The starting design was a 65-residue, three-helix minibinder that lay against YceD, the large ribosomal RNA subunit accumulation protein from Vibrionaceae, mainly along its third helix. Every structure and outcome described here reflects how a prediction model saw the interface, and none was measured in a lab.

Target sequence, possibly one domain of the protein: MQKVKIPRTVDPIKAAQKRLDYDGIIQVDLFKRLEETVGGVKCDADVSLSFGFDEQRLVVISGKASIEVDLQCQRCNEVFPHRCDVDFTYTPNLGKKSEDAPESYDLVDRNEYGEVDLIQLVEDEFIIGLPQVAMHDQSDCRVDSDNMVFGDIPDEVPEDKPNPFDVLKSLKR

Starting binder sequence: KFKELFMKLIKAVKPIKDIVNSEDFQELIQILTEVKNSKGRGSKKKLLIKLKEFILKIFIKEKQQ

In silico complex, binder last:
């Protein structure tokens, strides 16, 4: 089955009227912001999007996406692959009515042409879907046995280097 | 939903304050101020994404040292 490239923008109202479905890809080189938050983006994203209306006649953009990235383990500093899977439901921000949309919907702004940027929408969801603290499985982590002494920390003293915040109590410790 | 993400990100800020330089700390304060002052559901989500991007970039910088 051939994969379709997801368009950058779409008129969400017209897409919902046509009940469009996309099942395709977003090329990896379009994810500039995601690239800066991970150790590398490994592949094009697989993306499924559906457009329609809900029972309140709100435009709904429903989607799922997946991508593989490299993360840097916070424990051992090794780079490891991570699969990011996200699902989302958006409604375009059409003014005051959109603020009353179900809380499970996210709002997305339209540009000056009334279109939604689908690339940015999917990239935002991947960034939210990333773990805040990256660690790979303990069984795969080299620090457990190779670099750790009894007690889990190589140095007994946290640092000989001064923390730049130790001089200032304004950091509210 | 958004409150849960915000709380997770605030917990991640704790260790960052011990390792960031003054420029990164000023940027963190600016982002948090914008989140506090934001209105509307769409604007809050965009600011939380900005905060998460900042936190993730800081962790990458810290590990490269």
């Amino acid at each position: 089955m051939q994969k379709v490239k997801i368009p950058r923008t779409v008129d969400p109202i017209k897409a919902a009227q046509k009940r469009l479905d996309y099942d395709g890809i977003i090329q990896v080189d379009l994810f500039k912001r995601l690239e800066e938050t991970v150790g590398g983006v490994k592949c094009d994203a697989d993306v499924s999007l559906s457009f329609g209306f809900d029972e309140q006649r709100l435009v709904v953009i429903s989607g799922k996406a997946s991508i593989e990235v490299d993360l840097q383990c916070q424990r051992c500093n090794e780079v490891f692959p991570h699969r990011c899977d996200v699902d989302f439901t958006y409604t375009p921000n059409l003014g005051k009515k959109s603020e009353d949309a179900p809380e499970s919907y996210d709002l997305v702004d339209r540009n000056e042409y009334g279109e939604v940027d689908l690339i940015q929408l999917v990239e935002d969801e991947f960034i939210i879907g990333l773990p805040q603290v990256a660690m790979h499985d303990q069984s795969d982590c080299r620090v457990d046995s190779d670099n750790m002494v009894f007690g889990d920390i190589p140095d007994e003293v946290p640092e000989d280097k001064p923390n730049p915040f130790d001089v200032l109590k304004s950091l509210k410790r | 939903k958004f409150k849960e993400l915000f709380m997770k990100l605030i917990k991640a800020v704790k260790p960052i304050k011990d390792i960031v330089n003054s420029e990164d700390f000023q940027e963190l304060i600016q982002i948090l101020t914008e989140v506090k002052n934001s209105k509307g559901r769409g604007s809050k989500k965009k600011l939380l994404i900005k905060l998460k991007e900042f936190i993730l970039k800081i962790f990458i910088k810290e590990k490269q040292q």

At one end of helix 3, binder R41 hydrogen-bonded to the backbone of target E99, A101, P102 and Y105, while binder K45 formed salt bridges with target D106 and E125. In the middle, binder I49, K52, E53 and L56 covered a largely hydrophobic surface around target T37, I127, I128 and L130. Binder E53 and K57 paired with target R33 and E36, respectively. Farther along, binder I60 rested on target T37 and V38, and binder K63 reached target Q72, Q74 and N77. Outside this helix, binder K1 paired with target D106 and binder L5 touched target I128.

This design was the first template, meaning the best design so far, on which each mutant was built and against which it was judged. All mutations were in the binder.

The combination F2Q, L9R and R41S was computed to be unfavorable, and the mutant had no reliable pose. In helix 1, F2 and L9 had only grazed target D106 and Q132. R41 had much more to lose, since serine is too short to span the same target backbone groups. That made R41S a plausible cause, though the three mutations were not separated.

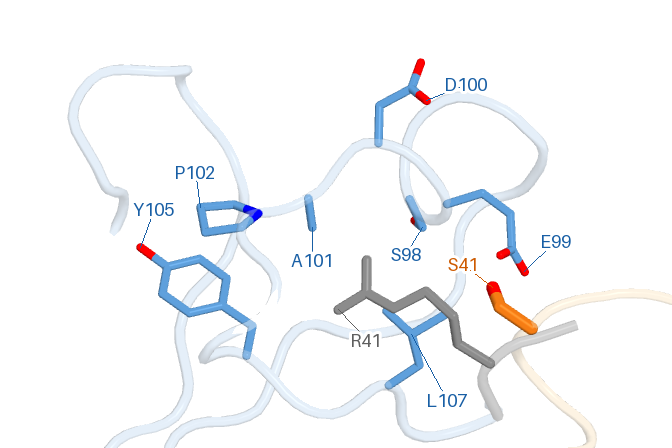
R41S is overlaid on the earlier design's pose near target E99, A101, P102 and Y105, with the old side chain gray, the new one orange and target residues blue. Only one of the repeated predictions is pictured each time, with dashes for its possible hydrogen bonds; some don't hold up in repeat predictions, and the text doesn't count them.

With R41L alone, the modelled interaction got weaker. Arginine had both hydrogen-bonded to the target backbone and lain against target E99 and L107. Leucine offers a hydrophobic surface but no side-chain hydrogen bond donor. The model could not place this mutant with confidence, suggesting that nonpolar contact could not replace the polar bonds.

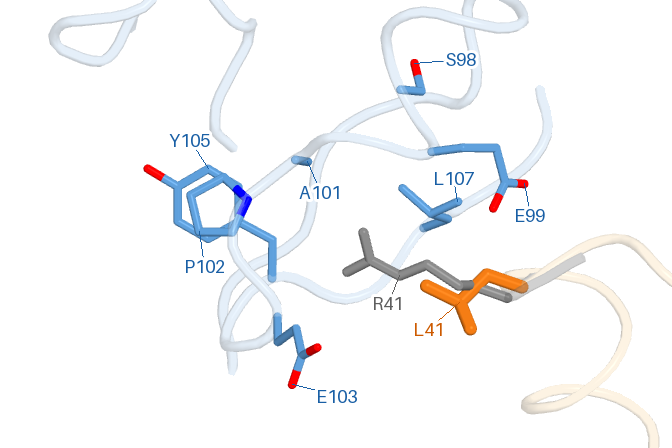
R41L is overlaid on the earlier design's pose beside target E99, P102, Y105 and L107.

K17R left the modelled interaction about the same. This helix 1 lysine had no consistent partner, whereas arginine touched target P164. Binder K14 also picked up target I153 and F165, while binder K63 lost its hydrogen bond to the backbone of target Q74. The new contacts brought no net benefit, and the mutation was not kept.

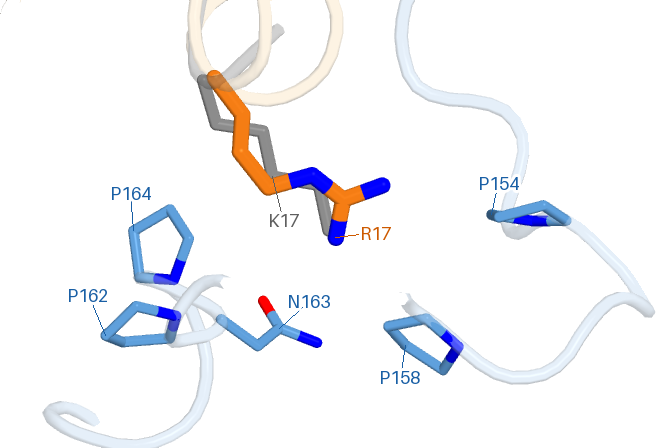
K17R is shown near target P162, N163 and P164, with the old binder overlaid on the new pose.

Together, I16F, I49Y and E53I were computed to be unfavorable, leaving no dependable pose. I16 had made no lasting contact with the target, but the other two residues were central. I49 had rested on target D124 and I128, where tyrosine would need more room, and isoleucine could not keep the salt bridge from E53 to target R33. Either change could have contributed.

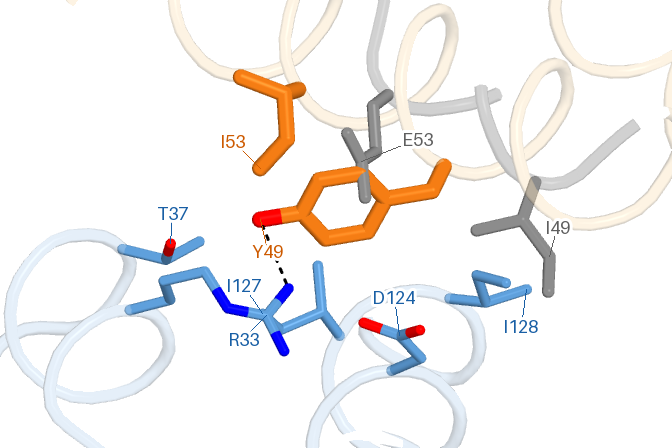
I49Y and E53I are shown with target R33, T37, D124, I127 and I128.

I49R weakened the modelled interaction. Arginine might seem a good partner for target D124, but no convincing pose emerged. The isoleucine had also covered hydrophobic target I128, and a long, charged side chain probably fitted poorly there, with target R33 close by as well.

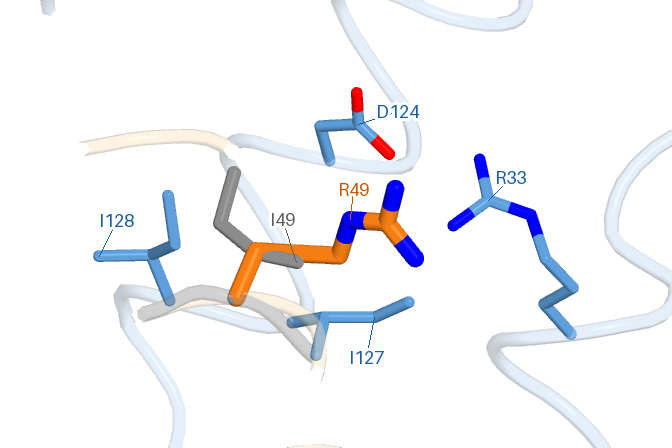
I49R is shown among target R33, D124, I127 and I128.

K45I was computed to be roughly neutral. Lysine had hydrogen-bonded to target Y90 and paired with target D106 and E125, while isoleucine held no steady contact. Elsewhere, binder I19 met target F150 and binder L56 met target Q132. Those gains may have compensated, or the salt bridges may have been worth less than they appeared. The template kept K45.

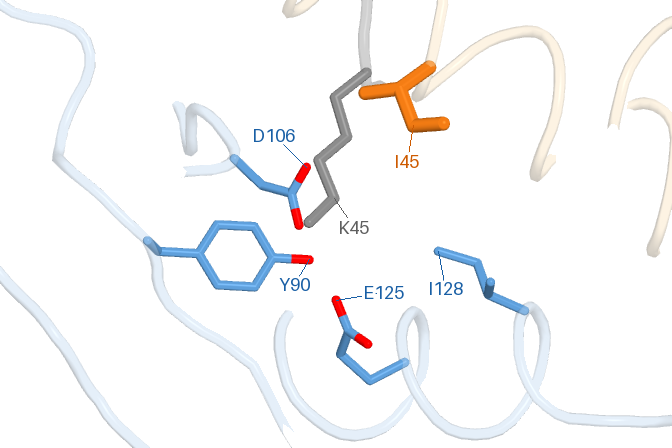
K45I is shown with target Y90, D106, E125 and I128.

I49Y on its own made the modelled interaction much weaker. The contacts of isoleucine with target D124 and I128 gave way to an uncertain pose. Since both tyrosine and arginine had been unfavorable here, the likeliest reading was that the space against the target helix could not take a large side chain.

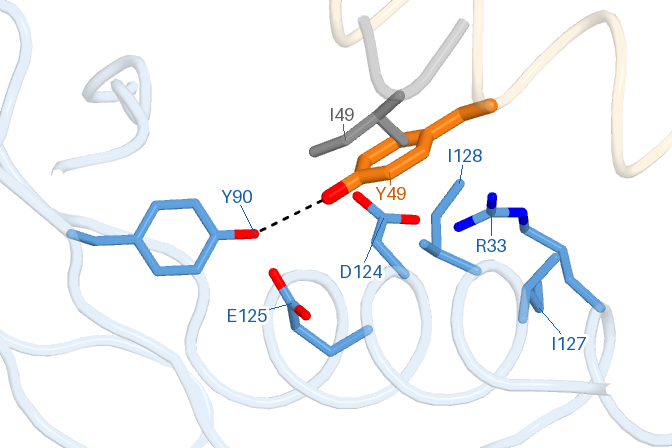
I49Y is shown against target D124, E125, I127 and I128.

For D18Y, the computed outcome was essentially unchanged. Neither aspartate nor tyrosine at this helix 1 position engaged the target consistently, so the ring found no partner. The salt bridge from binder K1 to target D106 and the bond from binder K63 to the backbone of target Q74 both disappeared without evident cost. The mutation was dropped.

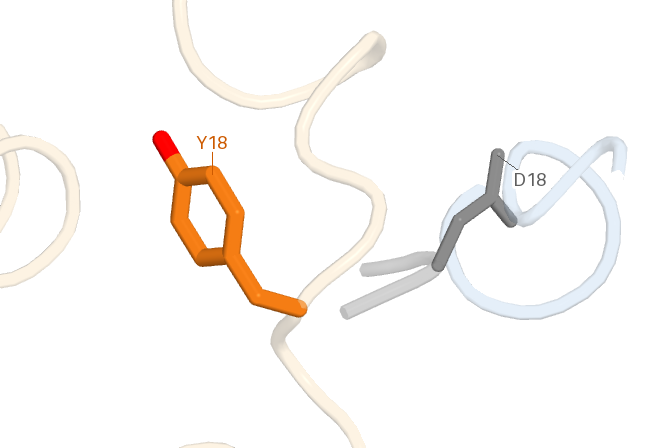
D18Y is shown with the old binder overlaid on the new pose and no target residue near enough to draw.

The mutant with L9D, E53D and E62A was computed to be strongly unfavorable and could not be placed reliably. L9D put a charge on a residue that had brushed target Q132. E53D kept the charge but shortened a side chain that had reached target R33, T37 and I127. E62 had no regular target partner. Aspartate also tends to destabilize helices, so the cause could have lain in the binder's fold as well as at the interface.

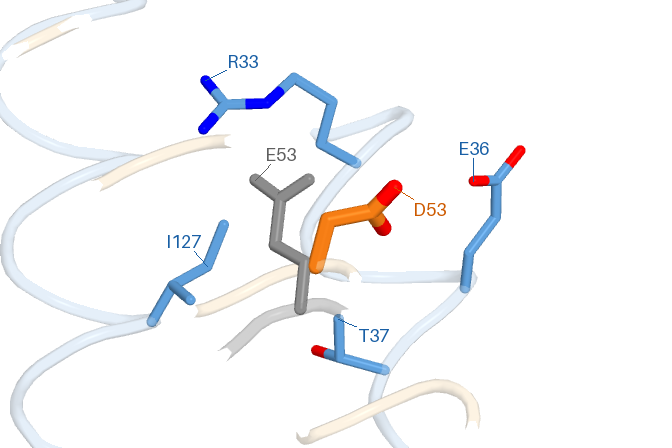
E53D is overlaid on the earlier design's pose near target R33, E36, T37 and I127.

K1N, R41K and K63M together made little difference to the modelled interaction. N1 lost the salt bridge to target D106, and M63 stayed against target Q72 and Q74 without the lysine's hydrogen bonds. K41 still touched target L107 and bonded to the backbone of target E103 and Y105, giving up target E99, A101 and P102. Binder K14 gained a contact with target F165. Lysine could evidently preserve part of the arginine's role in this combination, but none of the mutations was carried forward.

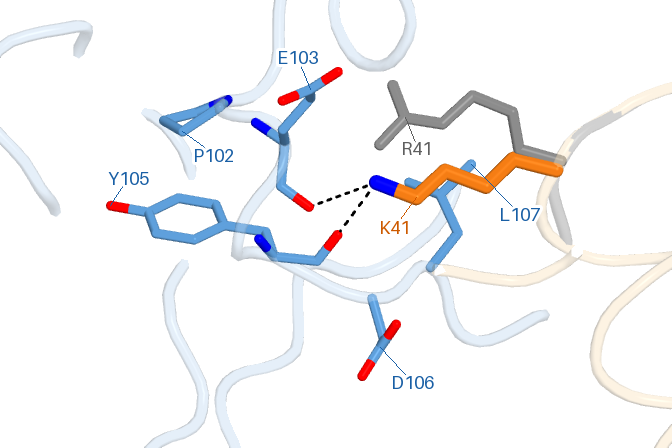
R41K is shown near target P102, E103, Y105 and L107, with the old binder overlaid on the new pose.

The set I16V, D18E and F25V was also computed to be about neutral. Positions 16 and 18 had no stable target contact before or after, and V25 in helix 2 only skimmed target P162 and P164. Binder F59 gained target V133, while binder K1 lost target D106. The template stayed as it was.

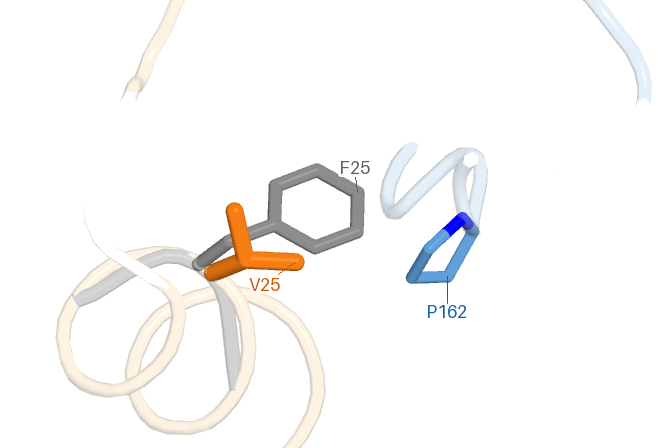
F25V is shown near target P162, with the old binder overlaid on the new pose.

Under K45V, the modelled interaction got weaker, with no trustworthy pose. Valine could not make the lysine's bonds to target Y90, D106 and E125, but neither could isoleucine, which had been tolerated. The lost contacts therefore did not explain the difference. Valine's smaller surface or lower helix propensity may have mattered.

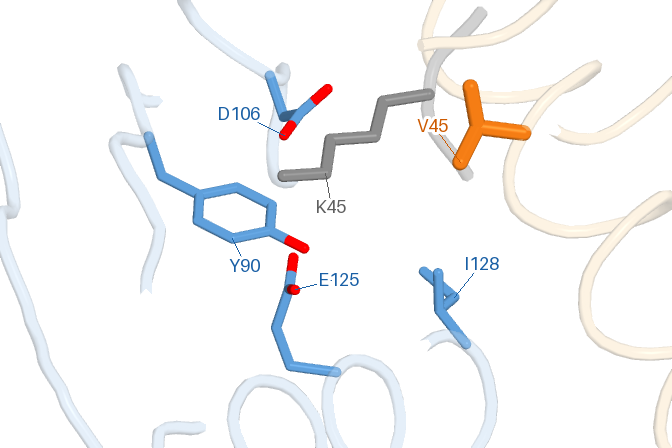
K45V is shown with target Y90, D106, E125 and I128.

P15Y was computed to be favorable and became the template. Proline in helix 1 had no consistent target contact, whereas tyrosine lay against target F150. On helix 3, binder L56 gained target Q132 and binder F59 gained target V133, although each contact had also appeared in a neutral mutant. The aromatic pairing may have helped, as may the removal of a proline, which interrupts a helix's backbone hydrogen bonding.

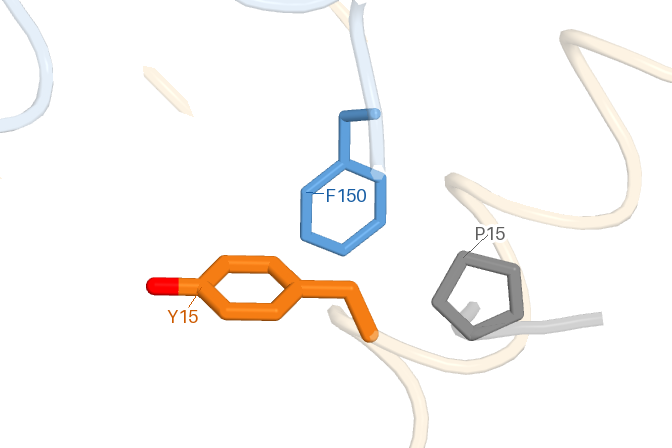
P15Y is shown beside target F150.

On that template, I49V strengthened the modelled interaction and was kept. Though smaller than isoleucine, valine retained target D124 and I128 and added target I127. Binder E53 now also packed against target R33, and the backbone of binder K8 hydrogen-bonded to target Q132, while binder K52 lost its packing against target L130. A smaller hydrophobic residue seemingly let the helix settle more snugly, which agreed with the results for tyrosine and arginine.

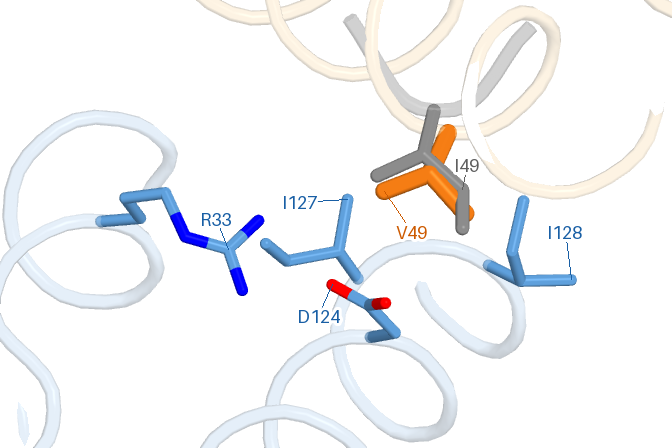
I49V is shown with target R33, D124, I127 and I128.

Adding E4M, G42A and Q64N made the modelled interaction stronger again, and all three entered the template. Positions 4 and 64 had no persistent target contact in either form. G42 had scarcely reached target L107, but the methyl group of A42 met both target L107 and V108. Alanine also favors a helix more than glycine does. G42A thus offered the most direct explanation, although it was never tested alone.

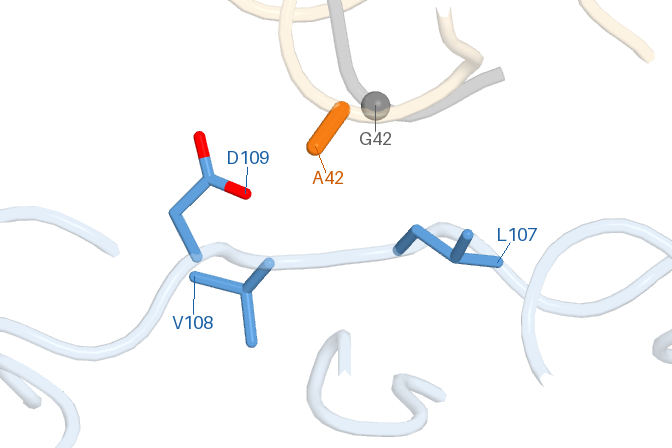
G42A is shown next to target L107, V108 and D109.

R41K, made alone on this template, was computed to be strongly unfavorable. Lysine bonded to the backbone of target P102, E103 and Y105 and still touched target L107, but lost the arginine's hold on target E99 and A101. The pose shifted: binder F6 and M7 left target P164, binder K17 left target L171, and binder I29 moved onto target P164. Since R41K had been tolerated alongside K1N and K63M on the starting design, its cost appeared to depend on context. Arginine's broader set of hydrogen bonds may have been needed to hold this particular pose.

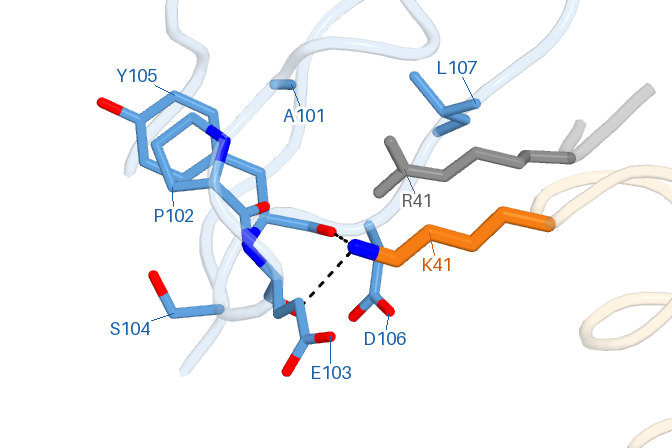
R41K is shown with target A101, P102, E103, Y105 and L107.

The best design overall therefore carried E4M, P15Y, G42A, I49V and Q64N. Its modelled interaction was much stronger than that of the starting design, and its interface was predicted with confidence.

Final binder sequence: KFKMLFMKLIKAVKYIKDIVNSEDFQELIQILTEVKNSKGRASKKKLLVKLKEFILKIFIKEKNQ

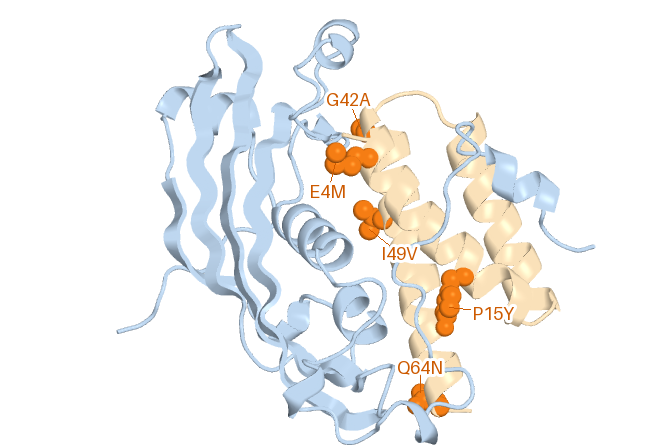
The whole final complex is shown with the target pale blue, the binder pale orange and the side chains that differ from the start as orange spheres.

Helix 3 remained the core of this interface, while helices 1 and 2 also met the target's C-terminal stretch. Binder F6, M7, I10, I29, L32 and V35 offered hydrophobic side chains to the region spanning target P164 to L171, though none of them was tested by mutation. The contact between binder Y15 and target F150 did not persist, leaving the reason for that mutation's benefit uncertain.

For this target, the predictions favored a helix with arginine at binder position 41 to engage the backbone from target E99 to Y105, and a small hydrophobic residue at 49, best of all valine, against target D124, I127 and I128. They favored tyrosine over proline at 15 and, less certainly, alanine at 42 against target L107 and V108. The best design also retained K45 by the target's acidic D106 and E125, K52 bonded to the backbone of target I127, I128 and L130, E53 and K57 in their salt bridges, and hydrophobic L56 and I60 over target T37. Of these, K45 could give way to isoleucine, and E53 was changed only in unfavorable combinations. The predictions argued against tyrosine or arginine at 49, valine at 45, and replacing R41, where even lysine was tolerated in only one setting.